Scientist: The binder covers several helices and a stretch of strand on an HTH merR-type domain-containing protein from Lacticaseibacillus nasuensis.

The target sequence is MDRRFTEKLQDLDLSMGIGETSRVTGASQAQIRYWEKKGIITSFRREDGGNKRFNLNNVATIIFVQTMVEEGYTLAKAAALARQRLAQHDVIKHFIRERLQEYDETGTGVRANLGPLANDPGYDVVATIGEHVTIEKVKRAQEKG

The starting design, a three-helix minibinder, is MSSIERRLKKLIKQLRKIAKNPTADSLFALSFIQAGLERIVRDFVEEGGKDEEEFLKLLSEYNEATAEALRSIRELLERARRRR

Predicted structure:
């Protein structure tokens, strides 16, 4: 793989420094560092080193915890709820990463091709997502997105 | 235009829609869009990386669109905080 291509992929790691994280969330840099010390969020550094980076999960967690604490939850409870929410989102993201090949917006919803069936690879699983969700087995090459 | 390029352009369009009209759920939508991007990158590599220059150009557009969406979401959240 081309070194320039690899470097572009590293630049697209949707993360930000503590300053941008603070501006996006409204949390102070001190508060962000405190929550990291408490294990509520986990920053990382890129392979080449440098300053701490915060991914979108970190940003979402900060916003969620701020909201729950403002509503009267203890920090411990807010953190526990945030972890549960992240775990649910991670499962959904994993499914999207593995199965979403193409989708189209319709007037009333979305039509999504979820990719091949493991035991019948000439067919795709297609979901029609509107007020209700239906799932169909569709022969590939006849499917039109 | 390849299937890969079409899929990536769809994600860019979604990001631009968020930038124009963010909602309370937009931050999580960005996370799901990122999962979609990760699949597209995997497929690009598995298909032999054809037309690398155009793909990298689209990835740059994706990053710019993401930054605009994040800025728009931040502005929405700041307005909501000031009203409390």
């Amino acid at each position: 793989m081309d070194r320039r291509f690899t470097e572009k992929l590293q630049d697209l790691d949707l993360s930000m420094g503590i300053g941008e994280t603070s501006r996006v969330t409204g949390a102070s840099q001190a508060q962000i560092r405190y929550w990291e010390k408490k294990g509520i969020i986990t920053s990382f550094r890129r392979e080449d080193g440098g300053n701490k980076r915060f991914n979108l999960n970190n940003v979402a967690t900060i916003i969620f915890v701020q909201t729950m604490v403002e509503e009267g939850y203890t920090l411990a409870k807010a953190a526990a709820l945030a972890r549960q929410r992240l775990a649910q989102h991670d499962v959904i993201k994993h499914f999207i990463r593995e199965r979403l090949q193409e989708y189209d917006e319709t007037g009333t919803g979305v039509r999504a091709n979820l990719g091949p069936l493991a035991n019948d690879p000439g067919y795709d699983v297609v979901a029609t997502i509107g007020e209700h969700v239906t799932i169909e087995k569709v022969k590939r090459a006849q499917e039109k997105g | 235009m390849s299937s890969i390029e079409r899929r990536l352009k769809k994600l860019i369009k979604q990001l631009r829609k968020i930038a124009k009209n963010p909602t309370a759920d937009s931050l999580f939508a960005l996370s799901f869009i990122q999962a979609g991007l990760e699949r597209i990158v995997r497929d690009f590599v598995e298909e032999g990386g054809k037309d690398e220059e155009e793909f990298l150009k689209l990835l740059s557009e994706y990053n710019e669109a993401t930054a605009e969406a994040l800025r728009s979401i931040r502005e929405l959240l700041e307005r909501a905080r000031r009203r409390r």

Colleague: That surface mixes hydrophobic and charged side chains. The binder's first helix follows the strand, while its second and third lie mainly against the helices. Every structure and change in binding we discuss is computed, not measured.

Scientist: What does L56V do, in the binder's third helix?

Colleague: Predicted affinity stays about the same. Leucine rests against the target's Phe5, whereas the shorter valine only grazes Phe5 and Lys8. That contact seems to have some slack, and we keep leucine.

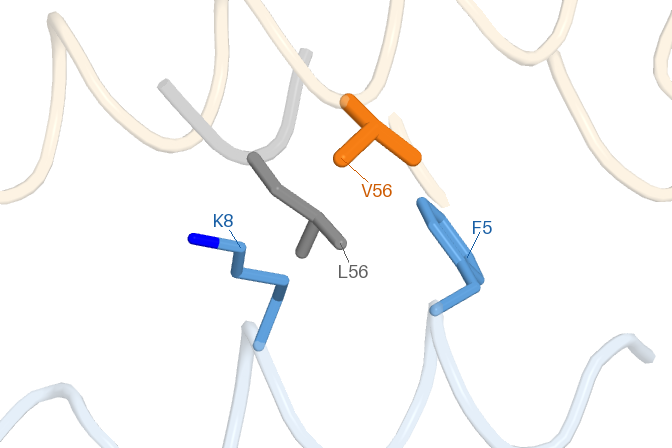
L56V near target Phe5 and Lys8, with the old side chain gray, the new one orange and target residues blue. Here and below, any dashes link polar atoms that lie close in one sampled model; some don't hold up in repeat predictions, and the text doesn't count them.

Scientist: And A35Q, in the second helix?

Colleague: Predicted affinity decreases. Alanine sits against the target's Lys93 and Ile96. Glutamine may be too long for that space, but its placement is too uncertain to say. Alanine stays.

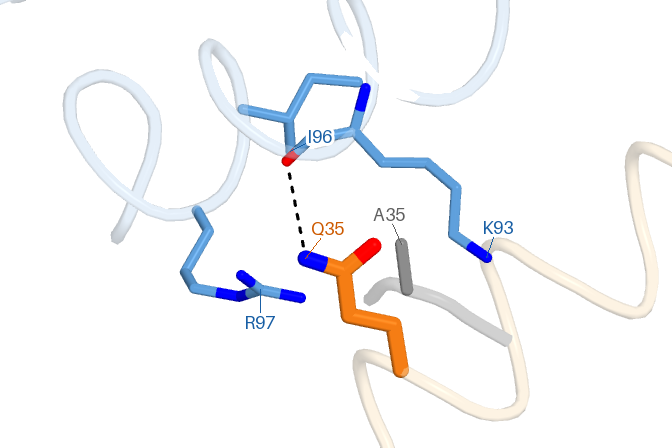
A35Q beside target Lys93, Ile96 and Arg97.

Scientist: What about R84Q, at the binder's tail?

Colleague: There is no real change in predicted affinity. Arginine forms a salt bridge with the target's Glu70, and glutamine finds no lasting partner. A charge pair on a loose end probably contributes little. The starting design remains the parent sequence.

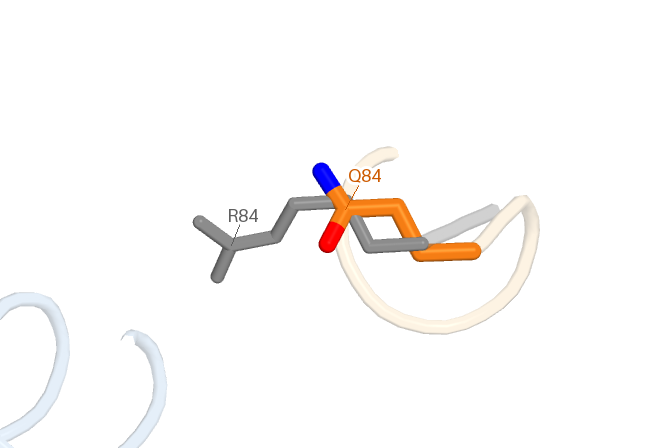
R84Q, with the old binder overlaid on the new pose and no target residue near enough to draw.

Scientist: Suppose we combine R7M in the first helix with R42K in the second.

Colleague: Predicted affinity holds level. Arg7 lies against the target's Gln101 and hydrogen-bonds to its backbone, while methionine leans on target Glu102 and Tyr103 instead. Lys42 loses arginine's salt bridge to target Glu98. Neither mutation is kept.

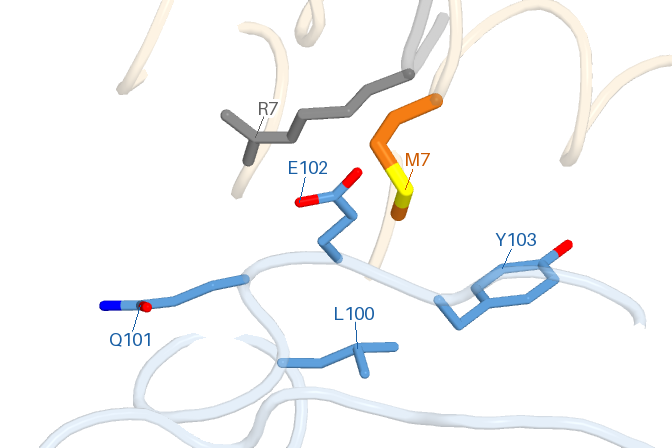
R7M beside target Gln101, Glu102 and Tyr103.

Scientist: How does L59M fare, in the third helix?

Colleague: It leaves predicted affinity essentially unchanged. Leucine nestles against the target's Leu12, which the more flexible methionine only brushes. The parent sequence stands.

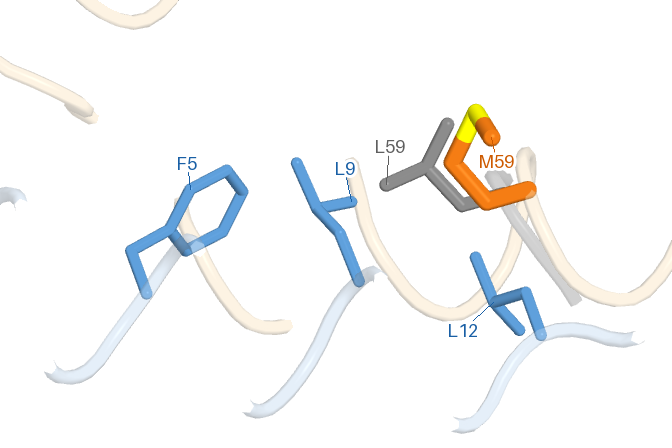
L59M near target Phe5, Leu9 and Leu12.

Scientist: And R42K alone?

Colleague: Predicted affinity is about the same. Lysine keeps the positive charge but again drops the bridge to target Glu98, so that pair looks dispensable. We retain arginine.

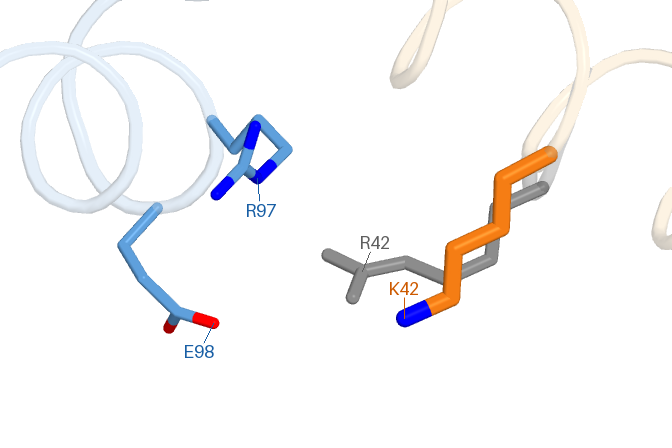
R42K near target Arg97 and Glu98.

Scientist: What happens with K10F, in the first helix?

Colleague: Predicted affinity increases greatly. Lysine makes a salt bridge with the target's Asp104 and a hydrogen bond to its Tyr103 backbone. Phenylalanine gives up both to lie against target Tyr103, Glu105 and Val110, and the binder's Lys13 gains a bridge to Glu105. Burying a ring there is probably worth more than polar contacts that compete with water. This becomes the parent sequence.

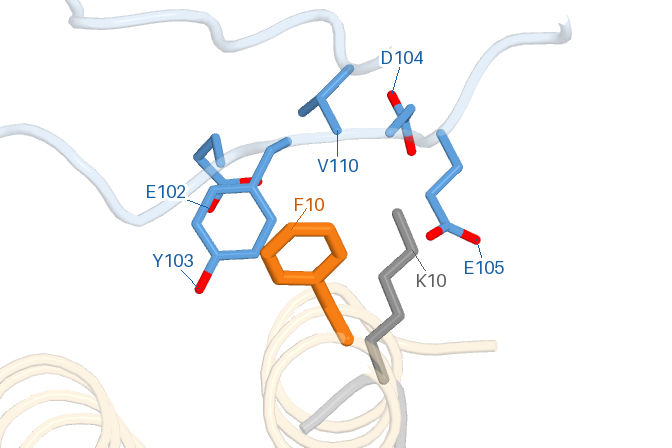
K10F among target Tyr103, Asp104, Glu105 and Val110.

Scientist: What about R7E, with L59A and L77S in the third helix?

Colleague: Predicted affinity decreases sharply. Glu7 trades arginine's hydrogen bonds with target Gln101 for contact with Tyr103, bringing negative charge to an acidic strand. Ala59 still reaches target Leu12, but Ser77 loses leucine's hydrophobic contact with target Ile63. Repulsion and lost packing could both matter, and all three mutations are dropped.

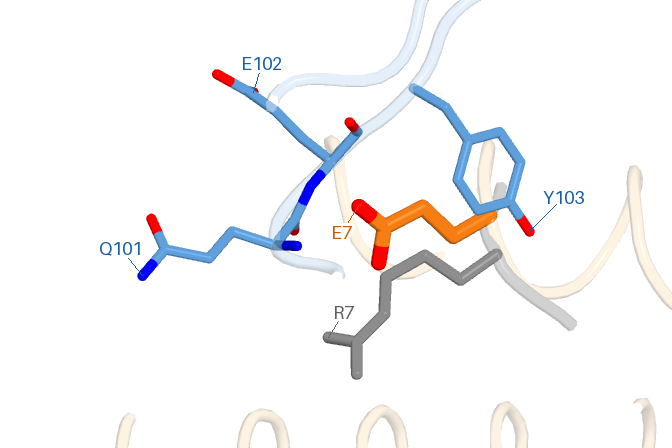
R7E beside target Gln101, Glu102 and Tyr103.

Scientist: And T66S with L70F, both in the third helix?

Colleague: The pair increases predicted affinity. Thr66 touches the target's Leu56, while serine only skims target Leu12 and Leu14. At binder position 70, leucine meets target Val24, whereas phenylalanine spreads over Leu14, Ser15, Met16 and Leu56. The ring plausibly fills this largely hydrophobic patch, perhaps with serine making room, though their effects aren't separated. Both enter the parent sequence.

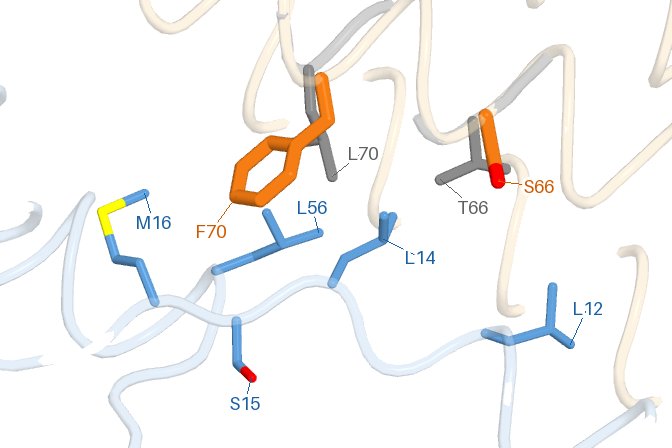
L70F and T66S near target Leu14, Ser15, Met16 and Leu56, with the old binder overlaid on the new pose.

Scientist: What comes of F28I and F32Y in the second helix, plus R74L in the third?

Colleague: Predicted affinity increases. Ile28 touches the target's His89, as phenylalanine does. Tyr32 preserves the ring's contacts with target His89, Ile92, Lys93 and Ile96, and adds a hydrogen bond to His89. Leu74 gives up arginine's bridge to target Glu20 but stays on Met16 and Val24, which should suit a nonpolar side chain. All three carry forward and share the credit.

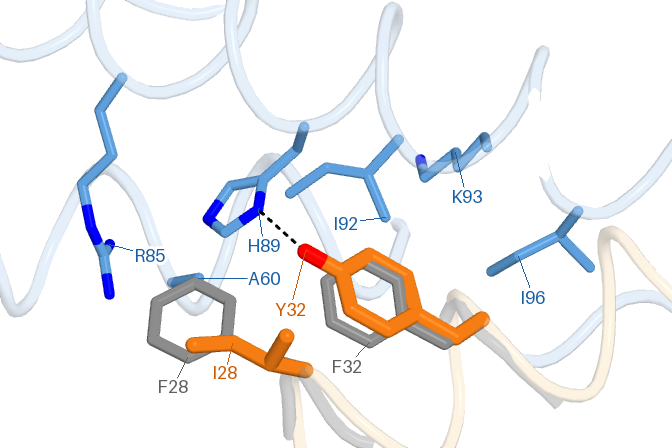
F32Y and F28I near target His89, Ile92, Lys93 and Ile96.

Scientist: Take S3R and F10K in the first helix, with A67R in the third.

Colleague: There is a large decrease in predicted affinity. Arg3 replaces serine's hydrogen bond to target Glu102 with a salt bridge, and Arg67 reaches the backbone of target Asp11, where alanine has no steady partner. Lys10 recovers its old polar contacts but loses the ring's packing on target Tyr103 and Glu105. Given the K10F result, that is the likeliest cause. None is kept.

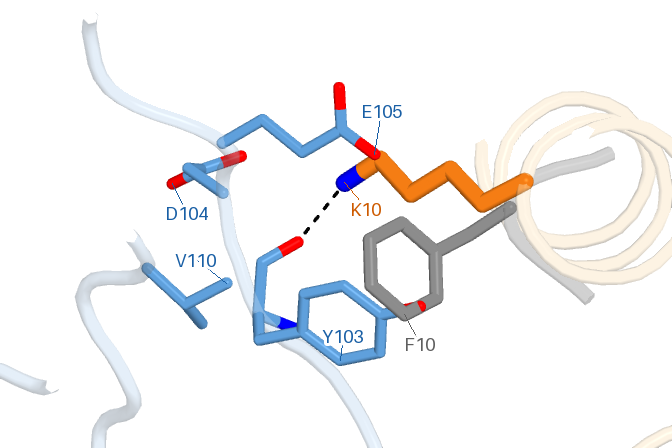
F10K among target Tyr103, Asp104, Glu105 and Val110.

Scientist: What if S3R comes with R7M and, in the second helix, V41I?

Colleague: This variant increases predicted affinity. Arg3 now lies along the target's Glu102 and hydrogen-bonds to its Gln101 backbone. Met7 exchanges arginine's hydrogen bonds for packing across target Gln101, Glu102 and Tyr103. Ile41 keeps valine's contact with target Leu9 but loses Phe5. The first helix may fit the strand better, although R7M with R42K is neutral in the starting design, so no single mutation stands out. All three join the parent sequence.

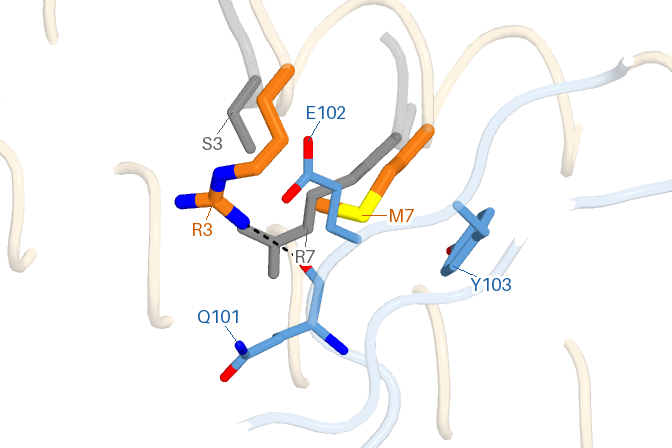
R7M and S3R along target Gln101, Glu102 and Tyr103.

Scientist: How about G36K, in the second helix?

Colleague: Predicted affinity decreases steeply. Glycine only just meets the target's Ile96. Lysine presses against it and hydrogen-bonds to the backbone of target Arg97 and Leu100, but the binder's Arg3 and Arg6 lose contacts with the strand. The added bulk may push the binder out of position, so glycine stays.

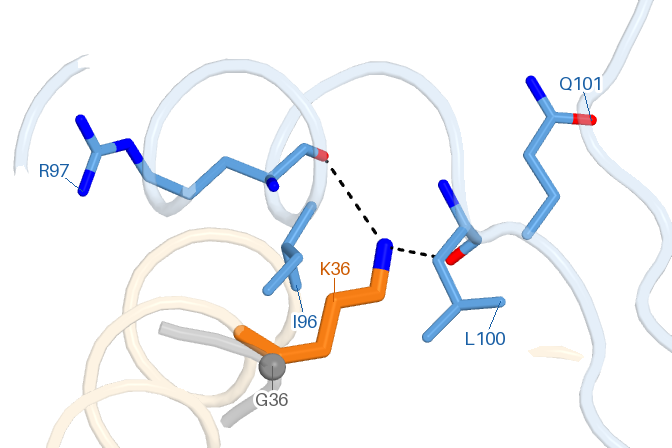
G36K beside target Ile96, Arg97 and Leu100.

Scientist: And I28Y with F70L?

Colleague: Predicted affinity hardly moves. Tyr28 keeps the contact with target His89, adding Ala60 and a hydrogen bond to Arg85. Leu70 holds target Leu14 and Leu56 but lets go of Ser15 and Met16. The changes may offset each other, or both may be minor. The parent sequence is unchanged.

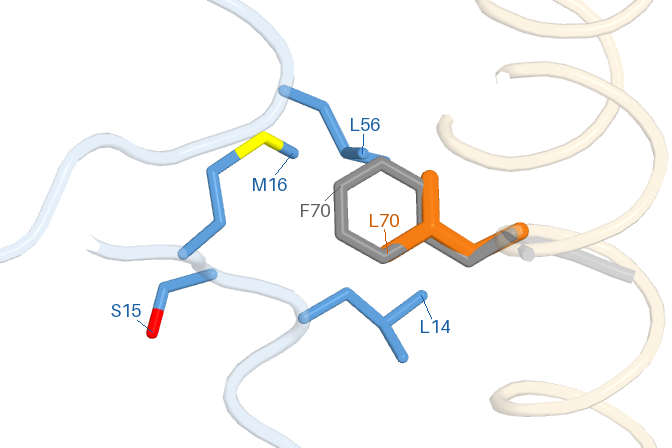
F70L near target Leu14, Ser15, Met16 and Leu56.

Scientist: What do I41G, F70G and L74N do together?

Colleague: They decrease predicted affinity by a wide margin. Gly41 loses the target's Leu9, Gly70 abandons the patch around target Leu14, and Asn74 keeps target Val24 but loses Met16. Less hydrophobic surface is probably buried, and glycines can also loosen helices. We keep none of them.

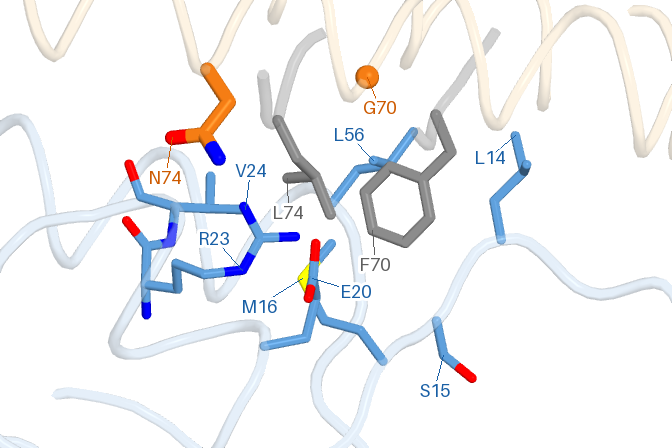
L74N and F70G near target Leu14, Met16, Val24 and Leu56.

Scientist: And R39E in the second helix, with E78V in the third?

Colleague: Predicted affinity decreases substantially. Arg39 hydrogen-bonds to the backbone of target Arg97 and Glu98 and lies against Arg97 and Gln101. Glutamate, unable to donate those bonds, keeps only the contact with Arg97. Val78 settles on target Val24, which Glu78 merely brushes. Losing arginine seems the likelier cause, though it isn't isolated. Both mutations are set aside.

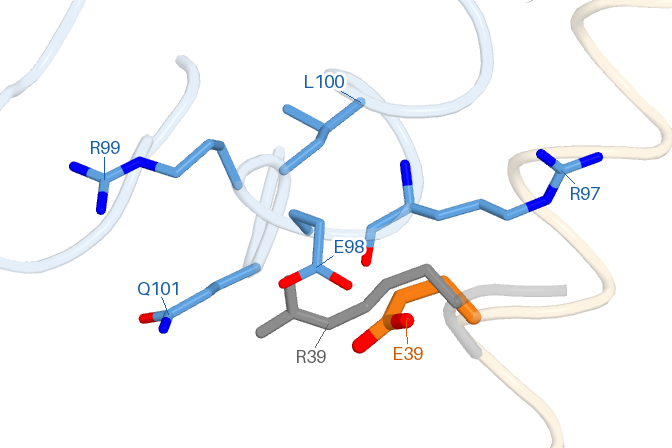
R39E near target Arg97, Glu98 and Gln101.

Scientist: Which design comes out best overall?

Colleague: The one carrying S3R, R7M, K10F, F28I, F32Y, V41I, T66S, L70F and R74L. Its modelled interface is confident, and its predicted affinity is far above the starting design's.

Its sequence is MSRIERMLKFLIKQLRKIAKNPTADSLIALSYIQAGLERIIRDFVEEGGKDEEEFLKLLSEYNEASAEAFRSILELLERARRRR

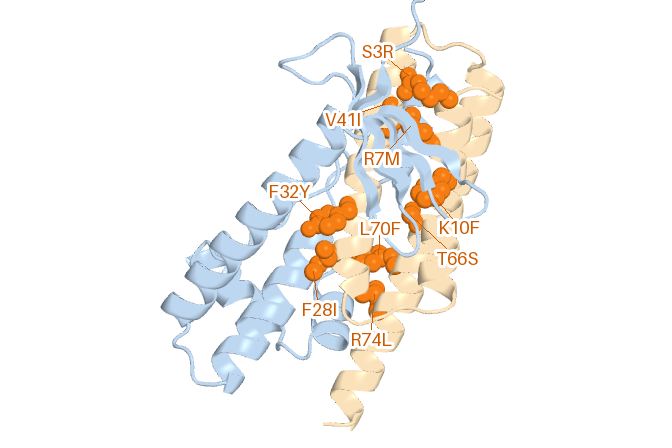
The final complex, with the target pale blue, the binder pale orange and side chains that differ from the start as orange spheres.

Scientist: So what does this target want from a binder?

Colleague: Most clearly, the predictions favor an aromatic ring at binder position 10, against target Tyr103 and Val110. With less certainty, because the mutations come in groups, they favor Arg3 and Met7 along the strand, Tyr32 by target His89, and Arg39 bonding to the target's backbone. They also favor sizeable hydrophobic side chains at binder positions 41, 70 and 74, covering target Leu9, Leu14, Met16 and Val24.

Binder positions 35 and 36, facing target Ile96, appear to need small residues, while the salt bridges from positions 42 and 84 look optional. The predictions argue against combinations that strip hydrophobic contacts or put glutamate at binder position 7 or 39, and against gaining polar contacts at the expense of a close fit.